The target, a bacterial DUF4242 domain-containing protein: MPKFVIERDLSPGQVPSDDQIREDSLKSLQVLRELGPETQWIQGYVTDDKIYCIYYAPDESLVLEHARRGGFRADRVTAVRRLLDPTNFQ

The starting antibody Fv: VH: QVQLVQSGAEVKKPGASVKVSCKASGYISKYAFTHWVRQAPGQGLEWMGEIIWRYGITNYNEKFNTRVTMTRDTSTSTVYMELSSLRSEDTAVYYCVLSEIVSIKDLKQYWGQGTTVTVSS VL: DIQLTQSPSFLSASVGDRVTITCSASTSRRTLEWYQQKPGKAPKLLIYTVDKLTSGVPSRFSGSGSGTEFTLTISSLQPEDFATYYCHQIGPPPYTFGQGTKLEIK

In silico complex, binder last:
């Protein structure tokens, strides 16, 4: 299953509150149910200036549709070519 | 460069069913969504539901959920909308709409020419 | 169901005017779309995700807003812009339209 990295830029000092994250996450999960069984949110990483979200999806278009329906920023969407895991080098 | 061609106008009696087809010419991504939107004479637009080409999964407007069925035939690139138990209030132009975001700044949307369904007793 | 109320329902304006159409949602919205429809034609998507222009839409069209209030602006009205305009919400289902704003030449 292809993976995608979605970057969502944040204004300086505008890291979402815990309540906002909860609300956004619930909306995201609702939208994902509309897109079919193969588009799945894996993880999100919140930093001072960006949120990085990792999705499984069969195509980039479904990741973009998720953003459109949910009203989420998608400033960059990048297909993952390889996974590097240190345990695979032992 | 997709073109959507819908089936021709229909005249029906109350209680009957109608099945409108929407055939795509040109390439369709299997991840595209087809929506159905209707417009009664002199009225606004009303969303009826959608179908996902890849999965055949449907999401219906609950107003129509018991009366509307959407299906697709991937071998002919055709989507169908069937509306049962017709009433005079169902008199409208029915549009199929194909939509897909192909990149961050590129949303593709195509509309069929519309199919007039007239329900009269 | 989310209700969308457009204001005004009818607008008369001259070529070259700046025109603003408002869409008010019954609950807070993250996103909104705008459609243009000319008589006897299928609607055309102008703006998606509040402020993104669909390919081929002239730059005189713009969208803005947040929460429950959204606007469509035409900065300098052209003869081909006389049409009916609809706002549209796409989350959650059912996806609803505003009642429309008919824009006519003065």
């Amino acid at each position: 299953m292809p993976k995608f990295v979605i970057e969502r830029d944040l204004s300086p000092g505008q890291v979402p509150s815990d309540d906002q994250i909860r609300e956004d996450s619930l909306k995201s999960l609702q939208v994902l149910r509309e897109l079919g069984p193969e588009t799945q949110w894996i993880q999100g990483y919140v930093t001072d200036d960006k949120i990085y979200c990792i999705y499984y999806a069969p195509d980039e278009s479904l990741v973009l549709e998720h953003a459109r329906r949910g009203g989420f920023r998608a400033d960059r969407v990048t297909a993952v070519r390889r996974l590097l895991d240190p345990t695979n080098f032992q | 460069q997709v073109q959507l061609v819908q089936s021709g106008a229909e005249v029906k009696k109350p209680g009957a069913s109608v099945k409108v087809s929407c055939k795509a010419s040109g390439y369709i991504s299997k991840y595209a969504f087809t929506h159905w939107v209707r417009q009664a004479p002199g009225q606004g637009l009303e969303w009826m539901g959608e179908i996902i080409w890849r999965y055949g999964i449907t999401n219906y407007n609950e107003k129509f959920n018991t009366r509307v069925t959407m299906t697709r035939d991937t071998s002919t690139s055709t989507v169908y909308m069937e509306l049962s138990s017709l009433r005079s209030e169902d008199t409208a132009v029915y549009y199929c709409v194909l939509s897909e975001i192909v990149s961050i700044k590129d949303l593709k949307q195509y509309w069929g020419q519309g199919t007039t369904v007239t329900v009269s007793s | 169901d989310i209700q969308l109320t457009q204001s005004p329902s009818f607008l008369s304006a001259s070529v070259g005017d700046r025109v603003t159409i408002t869409c008010s949602a019954s609950t807070s919205r993250r996103t909104l779309e705008w459609y243009q429809q000319k008589p006897g034609k299928a609607p055309k998507l102008l703006i998606y995700t509040v402020d993104k222009l669909t390919s081929g839409v002239p730059s005189r069209f713009s969208g803005s807003g947040s929460g429950t209030e959204f606007t469509l602006t035409i900065s300098s009205l052209q003869p081909e812009d006389f049409a009916t305009y609809y706002c549209h919400q796409i989350g959650p289902p059912p996806y609803t339209f505003g009642q429309g704003t008919k824009l006519e030449i003065k």

The site centered on a target helix carrying Ser61, Leu62, Leu64, Glu65, Arg68 and Arg69, and on the neighboring stretch from Glu34 to Glu38. Each outcome below reflects how a structure prediction model saw the interface, and neither structures nor outcomes were measured. Residues are numbered sequentially along each chain, and every round was compared with the template, the best design up to that point.

Round 1 changed heavy-chain Tyr31 to Phe, which was predicted to diminish binding sharply. In CDR-H1, the tyrosine had rested against the target's Pro58, Asp59 and Leu62, but the variant could not be placed reliably. Only a hydroxyl was removed, and the contacts don't explain why it mattered so much.

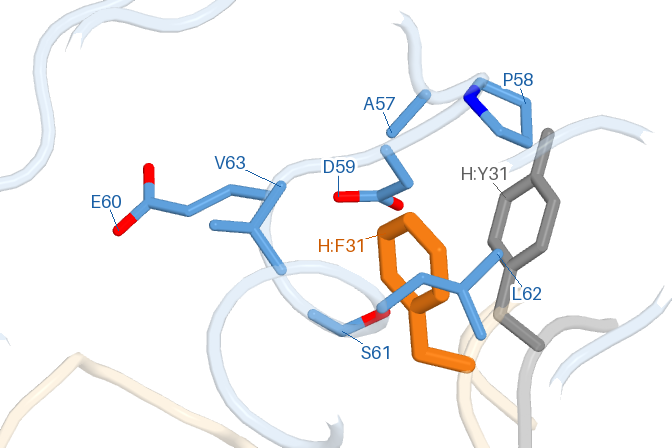
Heavy-chain Tyr31 to Phe, overlaid on the template's pose, with the old side chain gray, the new one orange, and target residues including Pro58, Asp59 and Leu62 blue. Throughout, dashed lines are the polar contacts of just the one model drawn; some don't hold up in repeat predictions, and the text doesn't count them.

Round 2 took light-chain Ile90 to Lys, and the modelled interaction got much weaker. This CDR-L3 isoleucine had lain against the target's Arg68 and Arg69. No dependable pose emerged, plausibly because those arginines repelled the added positive charge.

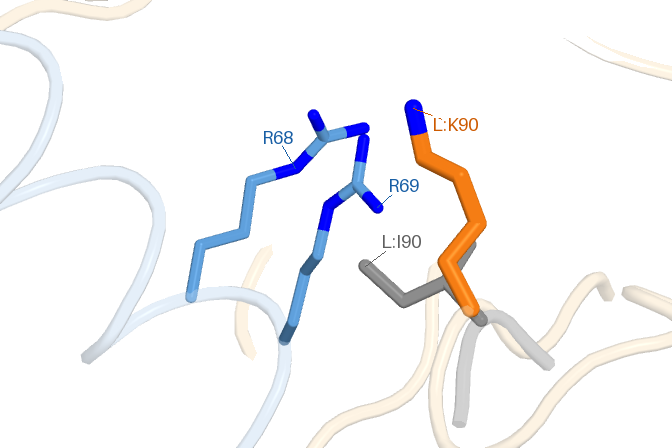
Light-chain Ile90 to Lys, overlaid on the template's pose beside target Arg68 and Arg69.

Round 3 combined heavy-chain Tyr55 to Ala, Ile101 to Ser and Leu107 to Trp with light-chain Tyr95 to Asp. It underperformed badly in silico. On the target, Gly36 through Glu38 had met heavy-chain Tyr55, Arg68 had met both aliphatic residues, and Glu34 and Arg69 had hydrogen-bonded to light-chain Tyr95. With the new pose uncertain, no single replacement could be blamed.

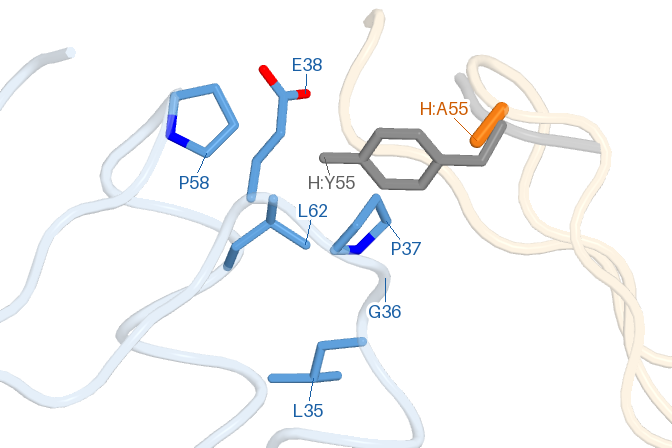
Heavy-chain Tyr55 to Ala, superimposed on the template's pose near target Gly36, Pro37 and Glu38.

Round 4 tried heavy-chain Phe33 to Tyr, Arg54 to Asp and Leu107 to Ile, plus light-chain Pro92 to Ile. The set was predicted to be harmful. Heavy-chain Tyr33 hydrogen-bonded to the backbone of target Leu35 but gave up packing against target Leu62 and Arg69. The charge reversal at heavy-chain position 54 also removed a salt bridge to target Glu38, and either loss may have contributed.

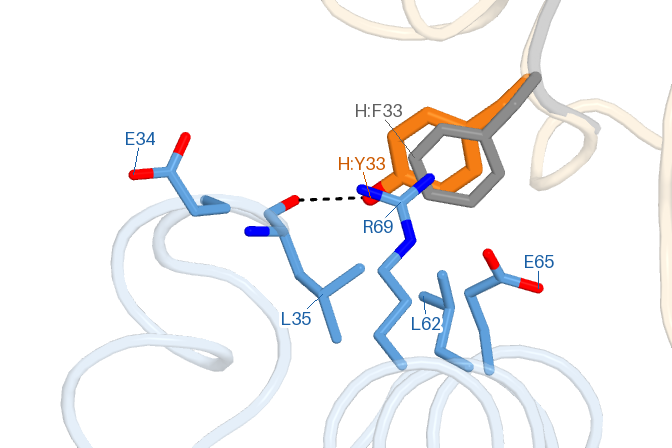
Heavy-chain Phe33 to Tyr among target Leu35, Leu62, Glu65 and Arg69.

In round 5, heavy-chain Phe33 to Lys greatly weakened the modelled interaction. The CDR-H1 ring had nestled among the target's Leu35, Leu62, Glu65 and Arg69. A flexible, charged lysine was probably a poor substitute against the leucines, though the pose was too uncertain to tell.

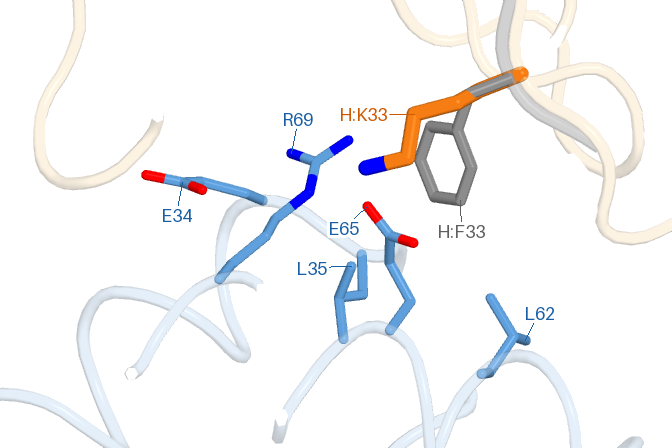
Heavy-chain Phe33 to Lys, overlaid on the template's pose near target Leu35, Leu62 and Arg69.

Round 6 brought heavy-chain Tyr31 to Arg and Gln109 to Arg together with light-chain Pro93 to Leu and Tyr95 to Leu. Predicted binding fell steeply. The variant had no trustworthy pose. Possible causes include losing the aromatic ring beside target Pro58 and the hydrogen bonds to target Glu34 and Arg69, which a leucine side chain cannot make.

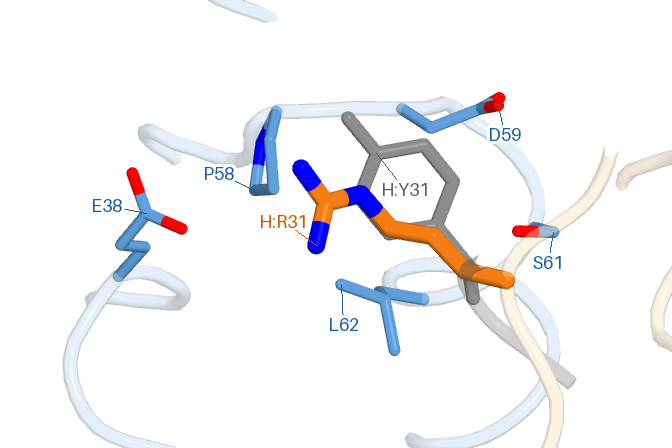
Heavy-chain Tyr31 to Arg, superimposed on the template's pose near target Pro58, Asp59 and Leu62.

Round 7 changed light-chain Pro92 to Gly, and the variant outperformed the template in silico. Both residues only grazed the target around Lys27 and Gln30, but light-chain Arg30 gained packing against target Lys27. Glycine's flexibility may have let CDR-L3 and its neighbors settle more comfortably. The replacement was carried forward.

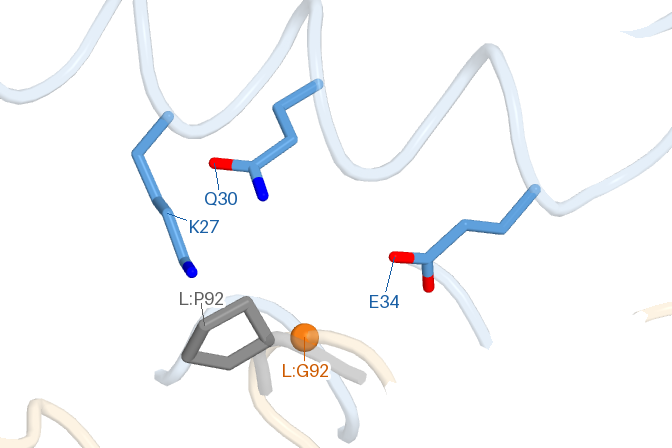
Light-chain Pro92 to Gly near target Lys27, Gln30 and Glu34.

Round 8 paired heavy-chain Ile57 to Lys with heavy-chain Glu100 to Lys, and was predicted to boost binding. The CDR-H3 glutamate had hydrogen-bonded to target Ser61 but sat near the like charge of target Asp59, with which lysine now formed a salt bridge. In CDR-H2, Lys57 settled against target Gly36. Turning repulsion into attraction is an appealing explanation, although neither replacement was tested alone. Both joined the template.

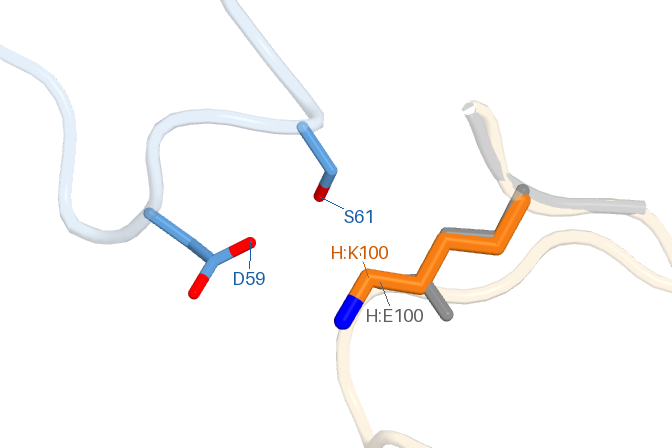
Heavy-chain Glu100 to Lys beside target Asp59 and Ser61.

Round 9 tried heavy-chain Ile101 to Phe with light-chain Thr31 to Tyr, Ile90 to Val and Pro93 to Ser. The modelled interaction got stronger. Heavy-chain Phe101 kept contact with the target's Leu64 and Arg68 and extended along the helix to Ser61 and Glu65. Light-chain Tyr31 reached beyond the target's Gly71 to Arg68 and Phe72, hydrogen-bonding to the latter's backbone.

Light-chain Val90 preserved the packing on the target's arginines, while light-chain Ser93 only brushed target Glu34. The broader aromatic coverage probably helped, but the credit belongs to the whole set, which became the template.

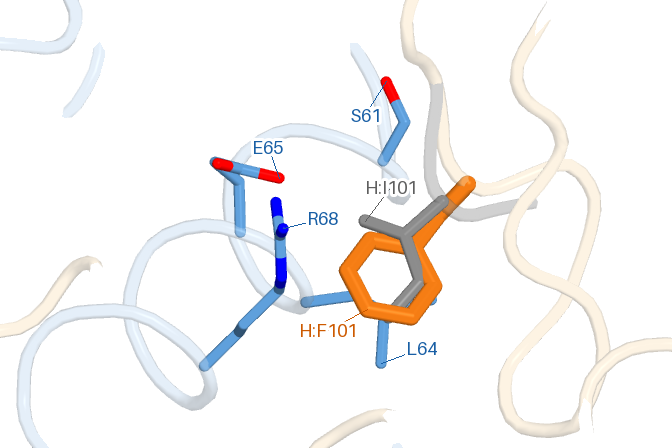
Heavy-chain Ile101 to Phe alongside target Ser61, Leu64, Glu65 and Arg68.

In round 10, heavy-chain Lys30 to Thr and Ile52 to Leu left predicted binding about the same. Heavy-chain position 30 had no lasting target contact with either side chain. The new leucine sat more snugly against target Leu35 without evident benefit, so the template stayed.

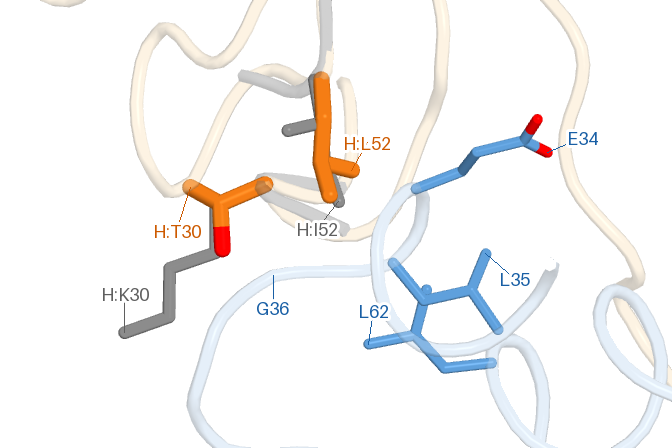
Heavy-chain Ile52 to Leu and Lys30 to Thr, with target Leu35 and Leu62.

Round 11 changed heavy-chain Phe33 to Gly, Arg54 to Lys, Ser99 to Gln and Lys100 to Tyr, and underperformed in silico. Heavy-chain Lys54 kept the salt bridge to target Glu38, and heavy-chain Gln99 added hydrogen bonds to target Glu65 and Arg68. These apparently could not offset losing the phenylalanine's packing and the salt bridge to target Asp59.

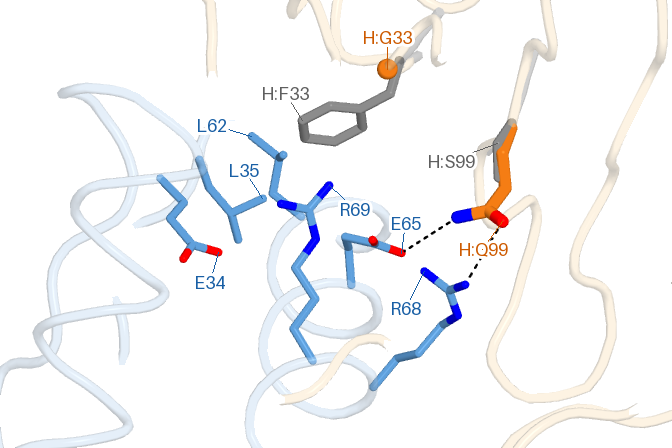
Heavy-chain Phe33 to Gly and Ser99 to Gln near target Leu35, Glu65, Arg68 and Arg69.

Round 12 combined heavy-chain Phe101 to Tyr with light-chain Arg30 to Tyr, Tyr31 to Asn and Thr49 to Gly. Together they were predicted to diminish binding. The heavy-chain ring kept its partners, which suggests the trouble lay in the light chain. There, position 30 lost its salt bridge to target Asp24, position 31 was left with a hydrogen bond to the backbone of target Arg68, and position 49 no longer leaned on that arginine.

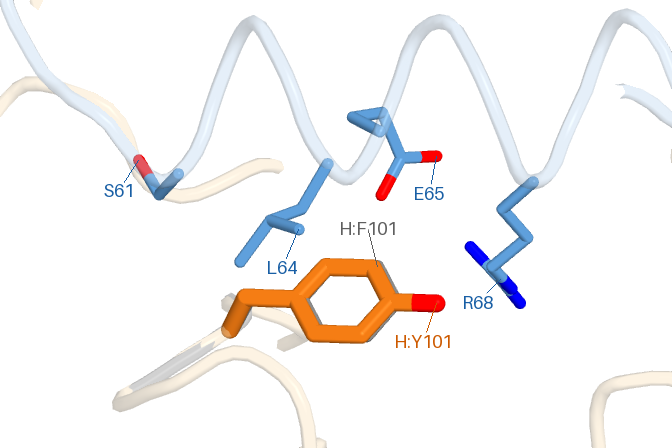
Heavy-chain Phe101 to Tyr alongside target Ser61, Leu64, Glu65 and Arg68.

Round 13 introduced heavy-chain Phe33 to Tyr, Ile52 to Phe and Lys100 to Arg, plus light-chain Glu33 to Ile. This was predicted to be very harmful, and the model found no convincing placement. Isoleucine could not maintain the glutamate's salt bridge to target Arg68, and the bulkier side chains near target Leu35 may have crowded each other.

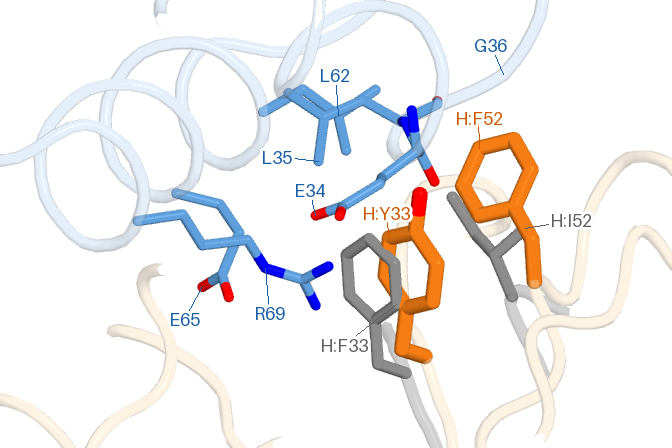
Heavy-chain Phe33 to Tyr and Ile52 to Phe, overlaid on the template's pose near target Leu35, Leu62 and Glu65.

With heavy-chain Tyr55 to Asn in round 14, the modelled interaction got weaker. The CDR-H2 tyrosine had covered the target's Gly36, Pro37 and Glu38 and hydrogen-bonded to that glutamate. Asparagine can also form hydrogen bonds, but it made no persistent contact, presumably because it lacked the ring's reach and flat surface.

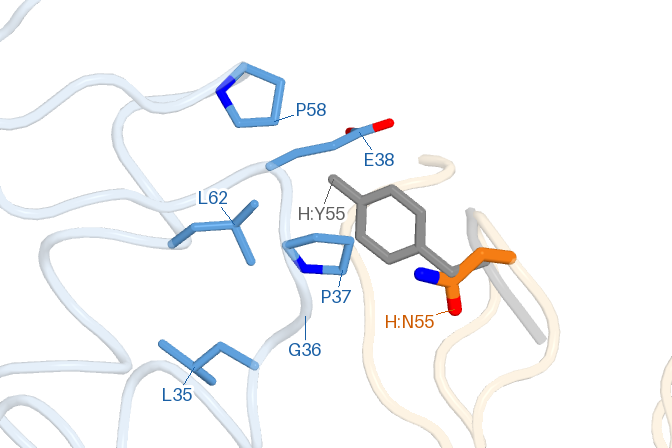
Heavy-chain Tyr55 to Asn beside target Gly36, Pro37 and Glu38.

Round 15 tested heavy-chain Ile52 to Leu alone, and it was predicted to be harmless but no real improvement. Leucine again made closer contact with target Leu35, while hydrogen bonding to the target's backbone was gained at Arg33 and lost at Gly71. The template kept its isoleucine.

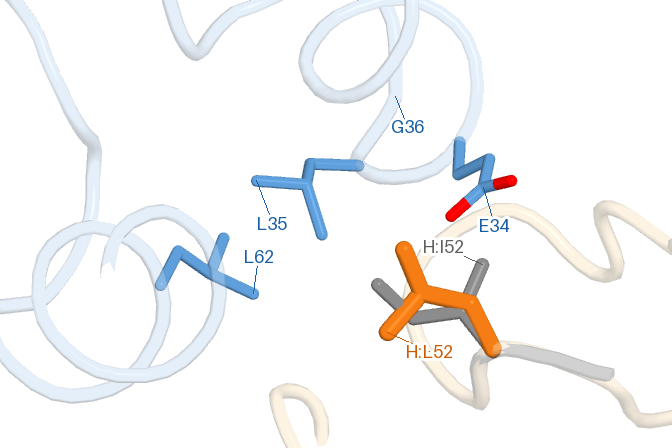
Heavy-chain Ile52 to Leu near target Glu34, Leu35, Gly36 and Leu62.

Round 16 tried heavy-chain Phe33 to Tyr, Phe101 to Tyr and Ile104 to Asp with light-chain Tyr31 to His. The variant underperformed by a wide margin in silico. Heavy-chain Asp104 put a negative charge near target Glu60, heavy-chain position 33 lost touch with target Leu62 and Glu65, and light-chain position 31 no longer reached target Phe72. These costs may have added up.

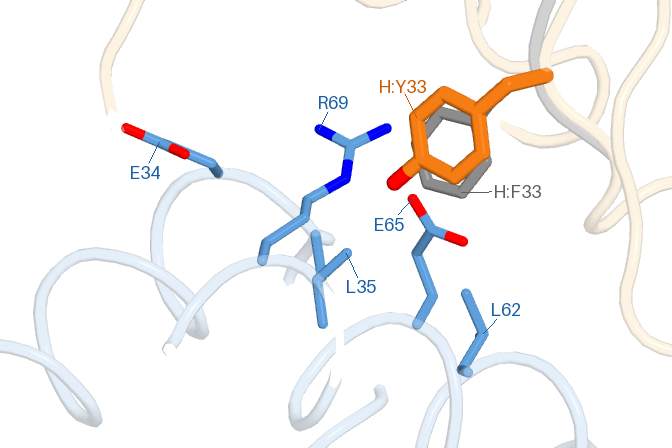
Heavy-chain Phe33 to Tyr, with target Leu35, Leu62, Glu65 and Arg69.

Round 17 took heavy-chain Phe101 to Arg, a replacement predicted to be harmful. Arginine stayed against target Leu64 and hydrogen-bonded to its backbone, but lost the ring's contacts with target Ser61, Glu65 and Arg68. This face of the helix seemed to reward broad packing more than an added polar contact.

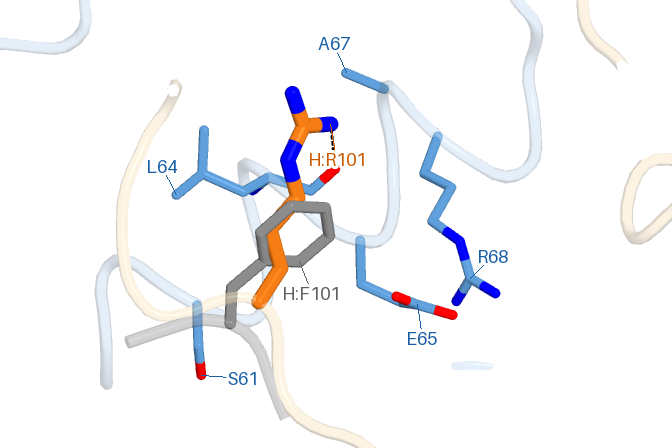
Heavy-chain Phe101 to Arg alongside target Ser61, Leu64, Glu65 and Arg68.

Round 18 combined heavy-chain Tyr31 to Ala, Ser103 to Asp and Ile104 to Lys with light-chain Val90 to Ile, and the modelled interaction weakened. Heavy-chain Ala31 fell short of target Pro58, and heavy-chain Lys104 lost the isoleucine's packing against target Leu64 and Arg76. Those losses are plausible causes, since heavy-chain position 103 had hardly been engaged and light-chain position 90 kept its partners.

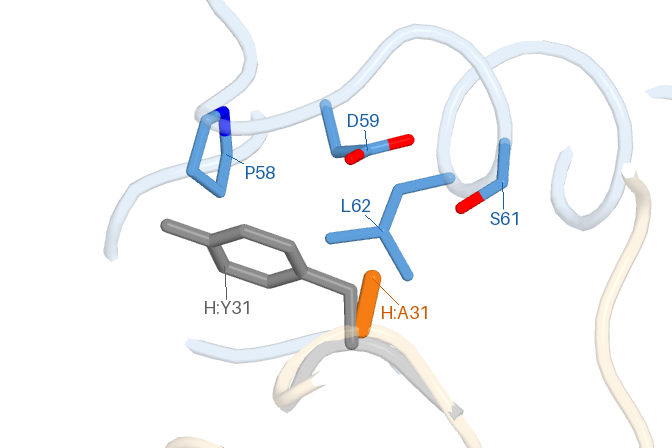
Heavy-chain Tyr31 to Ala near target Pro58, Asp59 and Leu62.

The best design overall was the template from round 9, which far outperformed the start in silico. It carried heavy-chain Lys57, Lys100 and Phe101, and light-chain Tyr31, Val90, Gly92 and Ser93.

Its sequence: VH: QVQLVQSGAEVKKPGASVKVSCKASGYISKYAFTHWVRQAPGQGLEWMGEIIWRYGKTNYNEKFNTRVTMTRDTSTSTVYMELSSLRSEDTAVYYCVLSKFVSIKDLKQYWGQGTTVTVSS VL: DIQLTQSPSFLSASVGDRVTITCSASTSRRYLEWYQQKPGKAPKLLIYTVDKLTSGVPSRFSGSGSGTEFTLTISSLQPEDFATYYCHQVGGSPYTFGQGTKLEIK

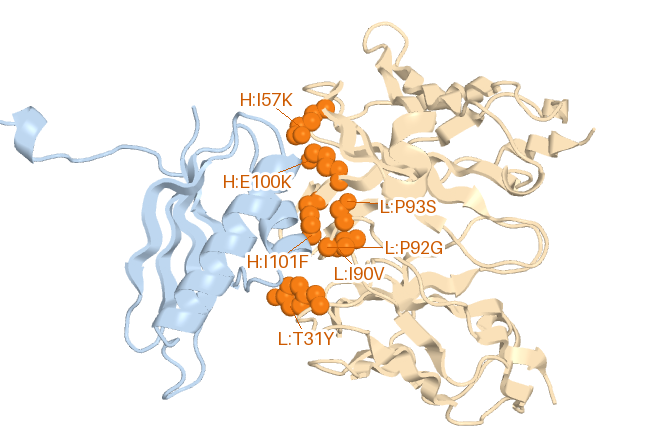
The whole final complex, with the target pale blue, the antibody pale orange and side chains that differ from the start as orange spheres.

Against this target, the predictions favored an aromatic core. That meant heavy-chain Phe33 against target Leu35 and Leu62, heavy-chain Phe101 along the helix, and tyrosines at heavy-chain 31, heavy-chain 55 and light-chain 31 over the flanking loops. Aliphatic residues appeared to suit heavy-chain 104 and light-chain 90, glycine improved on proline at light-chain 92, and heavy-chain 52 accepted either Ile or Leu.

Around that core, the favored designs matched the target's charges. Heavy-chain Arg54, heavy-chain Lys100 and light-chain Arg30 met the target's Glu38, Asp59 and Asp24, respectively. Light-chain Glu33 and heavy-chain Glu50 paired with target Arg68 and Arg69, while light-chain Tyr95 hydrogen-bonded to target Glu34 and Arg69.

Single replacements argued against lysine at heavy-chain 33 or light-chain 90, arginine at heavy-chain 101, asparagine at heavy-chain 55, and even phenylalanine at heavy-chain 31. With less certainty, because they came in groups, the predictions also disfavored tyrosine at heavy-chain 33, either charge at heavy-chain 104, and giving up the surrounding salt bridges.